# Nanobody interface review: the YdaS antitoxin

The target is YdaS, the antitoxin of the YdaST toxin-antitoxin system from Novosphingobium.

Target sequence: MRMDHQTIITDLGGIRALARKLGHNSHTTVQAWFDRNRIPLDRWEEVLGAAKNEGSALSVSDLLPQELRDAAA

Starting nanobody, numbered sequentially along the chain: EVQLVESGGGLVQAGDSLRLSCTASGRISLSPASAWFRQAPGKEREFVSVIFWGVPLFDYADSVRGRFSISADSAKNTVYLQMNSLKPEDTAVYYCAVFQELPSSSNSPWTPKVHWGQGTQVTVSS

In silico complex, binder last:
């Protein structure tokens, strides 16, 4: 069962840690993702790259919103 | 209007290969991501593979990793799924999906706009 994007951000070390892993100048972009429980689709590549660099098993399917999988049913 | 058309399905034997195509028509953009899903009888639709346009990012479900390969041809507005070493467990209707997300102009809960094709049947006999 895929967790929401807030949980994904927390699992990658939290807002500030993820922002540092992504090379952002500040945490404000990741903070916005967290507050809205939404990592924009055009940001998935960089998040997956950061996750892979730290040995996380995070995959694209983990980022897919539950409603996409449920809409298929 | 806007349609995704899958093709390339069929009946094959275990060990065979098939190549699925998904072509967008109308005003559908295949960017930023296109994907394949499948649904076997009596099961929920499951993720198979995804490709991001313009960047070399791909992913696969564990059940198909190493056997399936996703690719894209921007000139033809088409995404492909090459399926090798097919197994009876791969029997399903395969659906093309494209993910579109409006630029962050909305504060509503995150819901990507997804366009689905009509599906193409793949049947793998033992």
């Amino acid at each position: 069962m895929r967790m929401d994007h807030q949980t994904i951000i927390t699992d990658l070390g939290g807002i500030r840690a993820l922002a540092r892993k992504l090379g952002h100048n500040s945490h404000t972009t990741v903070q916005a993702w967290f507050d809205r429980n939404r990592i924009p689709l055009d940001r998935w590549e960089e998040v997956l790259g950061a996750a892979k660099n730290e040995g996380s098993a995070l995959s694209v399917s983990d980022l897919l919103p539950q409603e996409l999988r449920d809409a298929a049913a | 209007e806007v349609q995704l058309v899958e093709s390339g399905g069929g009946l094959v034997q275990a060990g065979d290969s098939l190549r699925l195509s998904c072509t967008a028509s109308g005003r559908i953009s295949l960017s930023p991501a296109s994907a394949w899903f499948r649904q076997a009888p009596g099961k929920e639709r499951e993720f198979v593979s995804v490709i991001f346009w313009g960047v070399p990012l791909f992913d696969y479900a564990d059940s198909v990793r190493g056997r399936f390969s996703i690719s894209a041809d921007s000139a033809k507005n088409t995404v492909y799924l090459q399926m090798n070493s097919l197994k009876p467990e791969d029997t399903a209707v395969y659906y093309c999906a494209v993910f579109q997300e409006l630029p962050s102009s909305s504060n509503s809960p995150w819901t990507p706009k997804v366009h689905w094709g009509q599906g193409t049947q793949v049947t793998v006999s033992s």

Nothing here rests on measurement; every structure and every effect on binding is predicted.

## The surface around target L41, W44 and L68

The first candidate combines A33->L in CDR1, where alanine grazes target L41, with F99->Y in CDR3, where phenylalanine rests on target L64 and L68. Its predicted affinity far exceeds that of the starting design, making it the parent sequence. L33 lies against target L41 and W44, while Y99 hydrogen-bonds to target R38 and contacts L41, P65 and L68. Fuller hydrophobic packing and the new bond may both contribute.

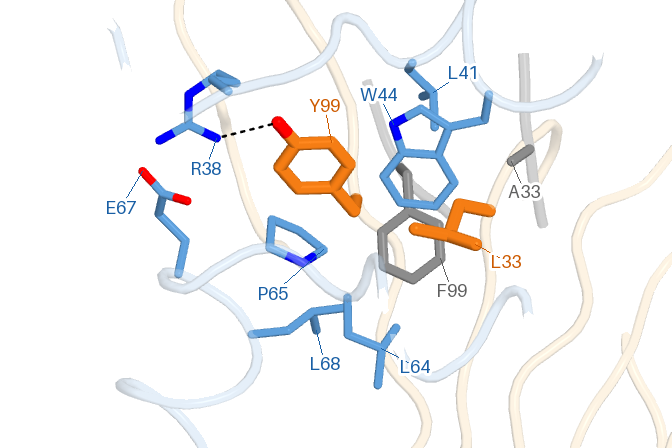
F99->Y and A33->L, old side chains gray and new ones orange, with target residues including R38, L41 and W44 in blue. Dashes in these pictures mark polar contacts in a single prediction; the text goes by what most predictions agree on, which may be fewer bonds.

F52->A removes a CDR2 ring that covers target L41, W44 and V60. Binding is predicted to weaken, so the parent sequence stands. Alanine holds no lasting contact, probably because it is too short to reach this hydrophobic patch.

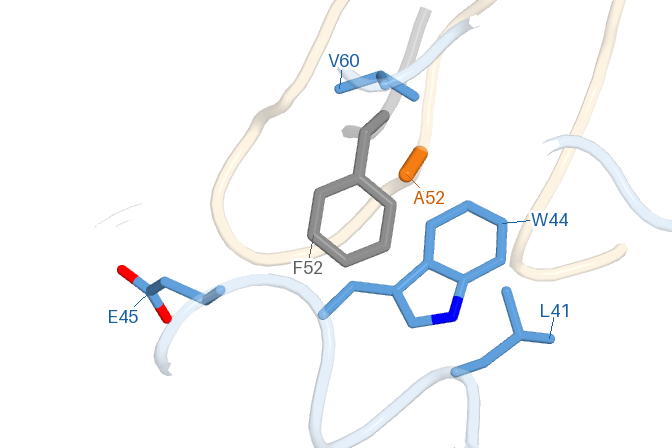
F52->A with target L41, W44, E45 and V60.

A97->G trims a CDR3 residue that only brushes target L68. Computed affinity comes out about level, and the replacement is not kept. Glycine brushes the same residue, suggesting that the methyl group adds little.

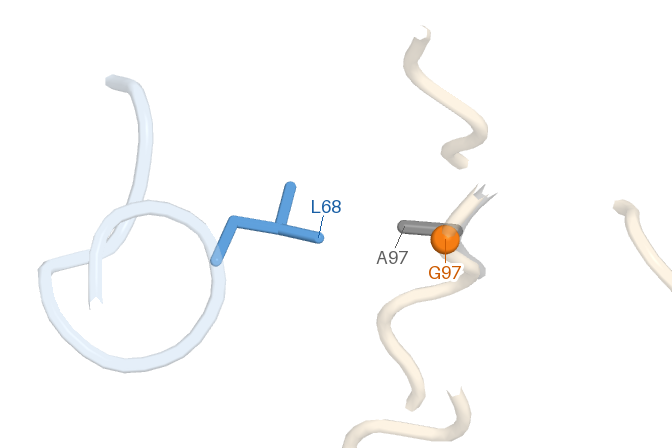
A97->G beside target L68.

## The loops facing target E45, L41 and R38

The next candidate carries V55->S and F58->I in CDR2 and P109->L in CDR3. V55 leans on target E45, F58 grazes target V60, and P109 has no stable partner. With these replacements, the predicted verdict is improvement, and all three enter the parent sequence. S55 hydrogen-bonds to target E45, while I58 and L109 just reach target V60 and R36, respectively. A hydroxyl plausibly suits the carboxylate, but its contribution is not isolated.

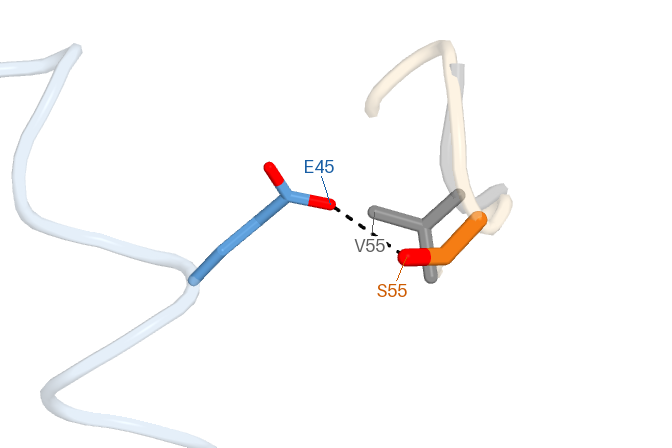
V55->S beside target E45.

P32->F, I58->A and L109->E come together. P32, in CDR1, sits against target L41, and the other two lightly touch target V60 and R36. Modelled affinity is reduced, and the candidate is dropped. F32 only skims target L41, A58 stays marginal, and E109 finds no steady partner. The contacts do not single out a cause.

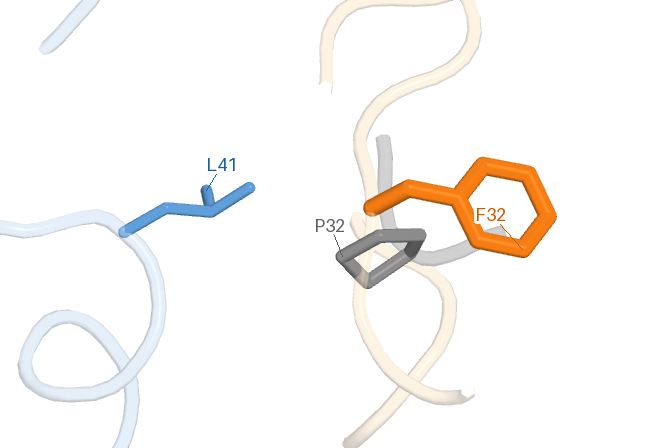
P32->F beside target L41.

F52->V puts a small branched side chain in place of a ring now touching target L41, W44 and E45. Its predicted affinity exceeds that of the parent sequence, and valine is adopted. V52 retains target L41 and W44. Binder P56 gains target E45, binder L57 gains target W44, and binder D59 bonds to the backbone of target S61, although the S55 hydrogen bond to the target disappears. Valine may let CDR2 settle closer while preserving packing that alanine cannot supply.

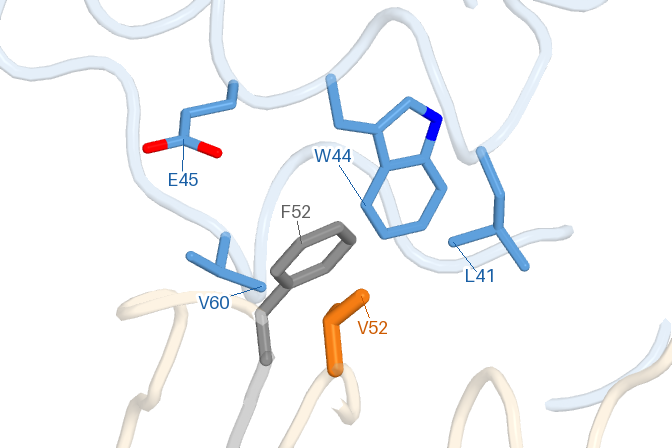
F52->V with target L41, W44, E45 and V60.

Y99->F strips the hydroxyl from a residue that bonds to target R38 and lies on L41 and P65. Binding is expected to decline, so tyrosine stays. Phenylalanine keeps both packing contacts but loses the hydrogen bond, which points to the hydroxyl as useful in its own right.

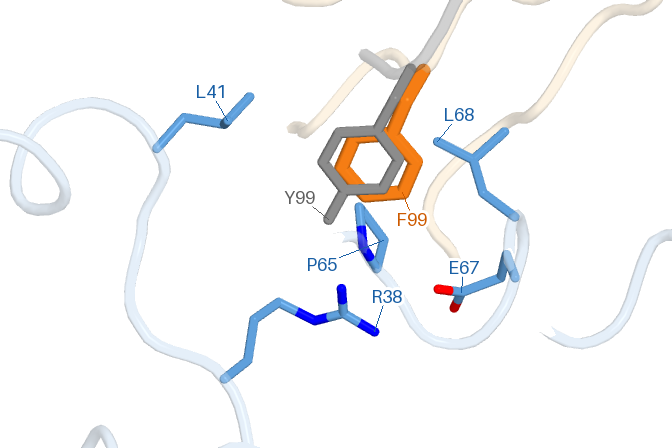
Y99->F with target R38, L41, P65, E67 and L68.

Another candidate joins L57->E, E101->N and L109->T. L57 spans target W44, E45, L48 and V60; E101 contacts target P40 and L41 and bonds to the latter's backbone; L109 rests on target R36. Computed affinity registers a steep fall, and none is kept. The pose shifts, E57 sits near the like charge of target E45, and neither N101 nor T109 holds a contact. Repulsion and lost CDR3 anchoring could both be responsible.

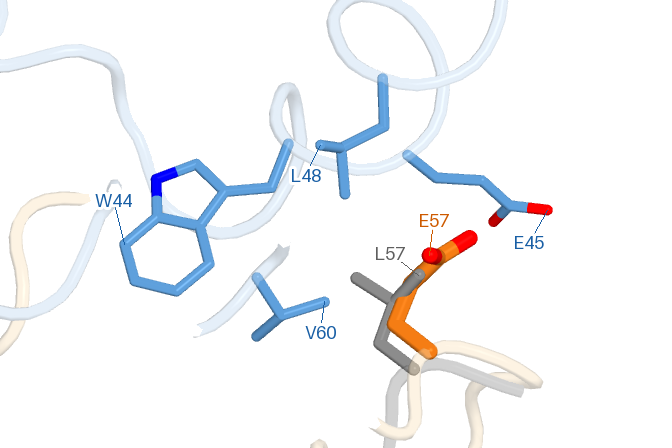
L57->E with target W44, E45, L48 and V60.

## Target S59 to S61 and the contacts at L41 and R36

P32->R, D59->T and P112->Q alter all three CDRs. P32 touches target L41, and P112 touches target R38 and E67. D59 hydrogen-bonds to target S59 and S61, including the S61 backbone, and lies against V60. With these introduced, the predicted verdict is impairment, and the parent sequence is retained. R32 grazes target L41, Q112 keeps only target R38, and T59 makes none of aspartate's bonds, a plausible source of the loss.

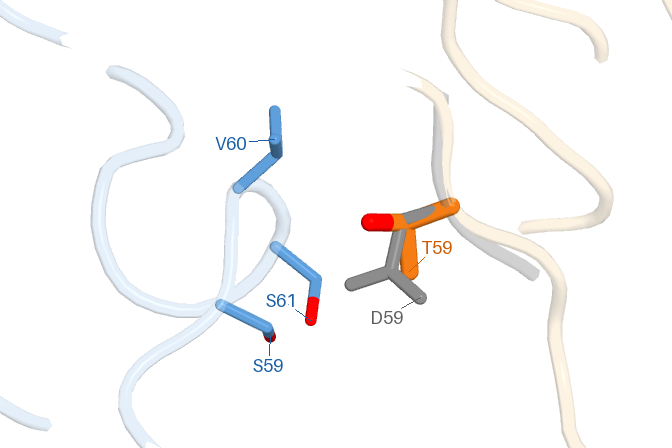
D59->T with target S59, V60 and S61.

P32->R is then made alone, again replacing the proline against target L41. Predicted affinity improves, and arginine joins the parent sequence. R32 hardly reaches target L41, and binder P112 and V114 lose their contacts with target E67 and L68, so the contacts do not explain the gain. The result does suggest that the preceding loss comes from D59->T, P112->Q or both.

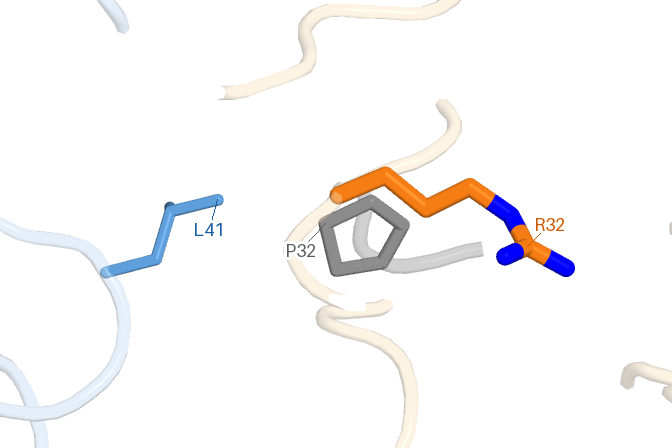
P32->R beside target L41.

D59->H exchanges the aspartate bonded to target S59 and S61 for a ring. The modelled affinity trails that of the parent sequence, which keeps aspartate. H59 merely rests on target S61. The two serines seem to prefer a compact carboxylate that can accept several hydrogen bonds at once.

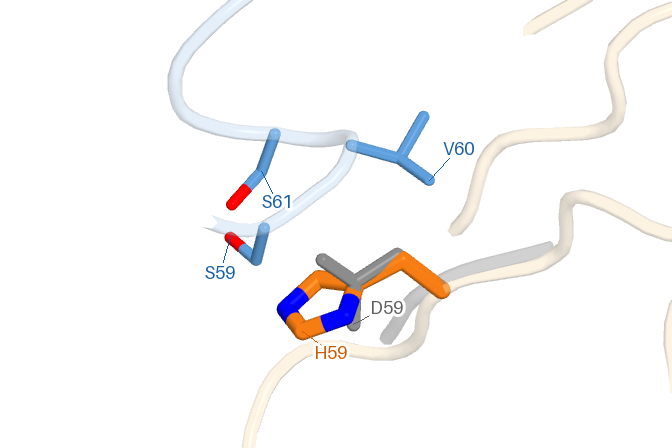
D59->H with target S59, V60 and S61.

L109->V shortens the side chain lying along target R36. Binding is predicted to be essentially unchanged, and leucine remains. Valine makes only glancing contact there, so this packing probably contributes little.

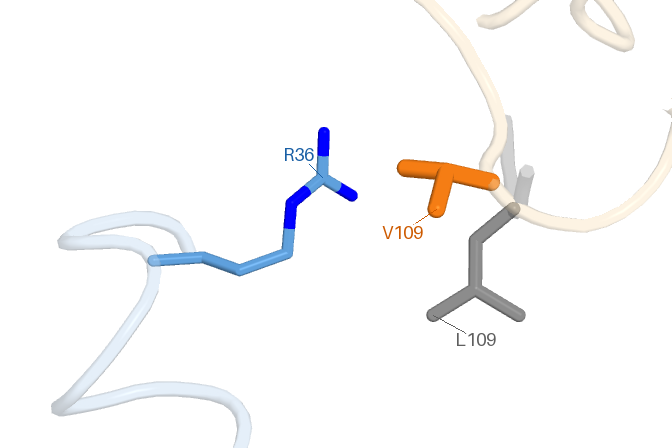
L109->V beside target R36.

## The hydrophobic face at target W44, V60 and L64

V52->F restores the original ring where valine now contacts target W44. Computed affinity moves down, and valine is retained. F52 touches target L41 and E45, and binder S55 regains its hydrogen bond, but binder L33, P56 and L57 lose target L64, E45 and W44, respectively. This supports the idea that the ring hinders its neighbors' packing, at a cost the serine bond does not repay.

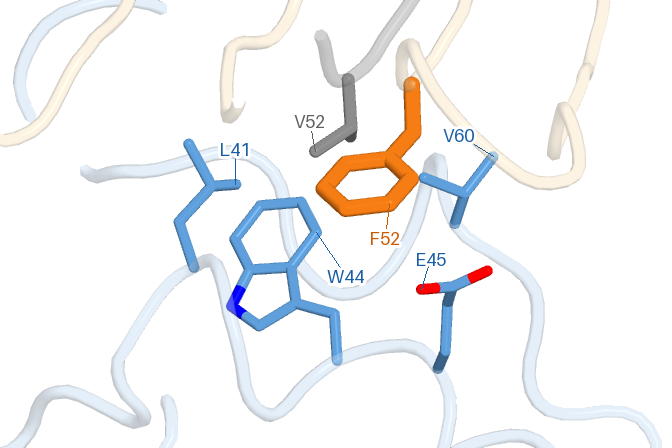
V52->F with target L41, W44, E45 and V60.

V50->I and D59->E each add one carbon in CDR2. V50 sits on target V60 and L64, while D59 bonds to the two target serines. Together they bring a large predicted impairment and are discarded. I50 keeps only target V60, E59 touches target S61 without hydrogen bonds, and binder L33 and F47 also lose target L64. Negative charge alone appears insufficient at binder position 59, though crowding by isoleucine may share the blame.

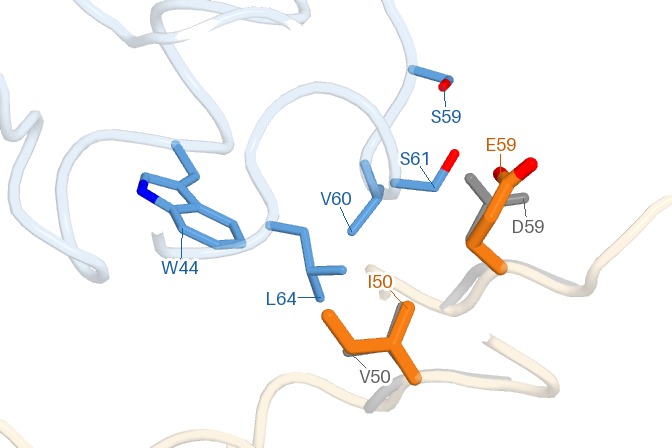
D59->E and V50->I with target W44, S59, V60, S61 and L64.

L33->V, P56->Q and D59->S are combined. L33 contacts target L41, W44 and L64, P56 meets target E45, and D59 holds the target serines. Expected affinity is sharply reduced, leaving the parent sequence in place. V33 loses target L64, Q56 has no stable contact, and the binder's new serine bonds only to target S61. Several losses probably add up.

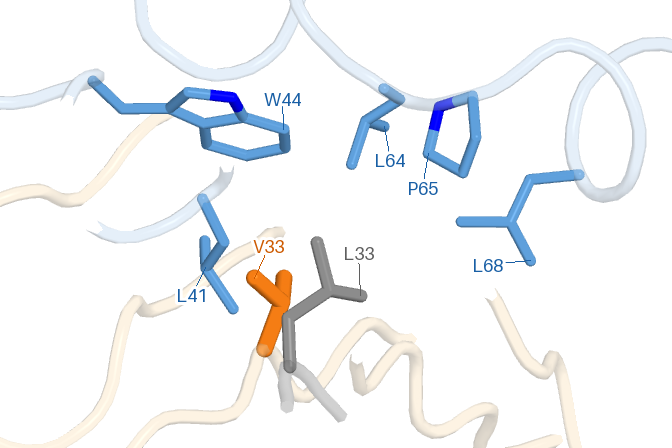
L33->V with target L41, W44, L64, P65 and L68.

L33->E substitutes glutamate for the leucine among target L41, W44 and L64. Its predicted affinity falls far below that of the parent sequence, and leucine stays. The complex cannot be modelled with confidence, so no new contacts can be assigned. Burying a charge among these nonpolar side chains is the likely penalty.

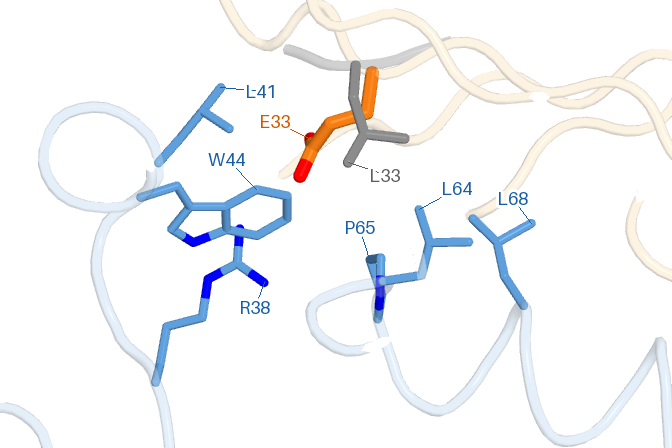
L33->E with target residues including L41, W44 and L64.

## The whole interface

The best design overall: EVQLVESGGGLVQAGDSLRLSCTASGRISLSRLSAWFRQAPGKEREFVSVIVWGSPLIDYADSVRGRFSISADSAKNTVYLQMNSLKPEDTAVYYCAVYQELPSSSNSLWTPKVHWGQGTQVTVSS

It carries P32->R, A33->L, F52->V, V55->S, F58->I, F99->Y and P109->L. Its interface is confidently modelled, and it is predicted to bind far better than the starting nanobody.

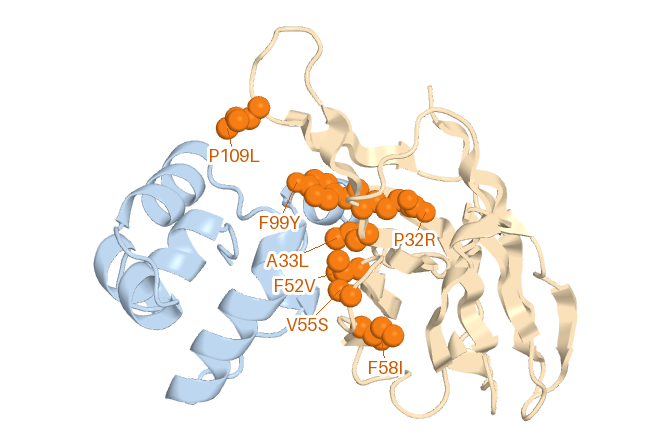
The final complex, with the target pale blue, the binder pale orange and side chains that differ from the start as orange spheres.

The predictions favor a closely fitted aliphatic surface over target L41, W44, V60 and L64, supplied by binder L33, V50, V52 and L57. Size matters at position 52, where valine beats phenylalanine and phenylalanine beats alanine.

Around that patch, they favor precise hydrogen bonds: tyrosine at 99 for target R38, and aspartate at 59 for target S59 and S61. Every candidate that replaces D59 fares worse, although only histidine is tried alone. Binder E101 and W110 bond to the target backbone, and framework residues F37, F47 and W116 add packing, but their individual worth is untested. Arginine is preferred to proline at 32 for unclear reasons, while 97 and 109 tolerate modest trimming.

The models argue against an acidic residue at binder position 33, and probably at 57 beside target E45. They also disfavor losing the Y99 hydroxyl or trading away the bonds made by D59.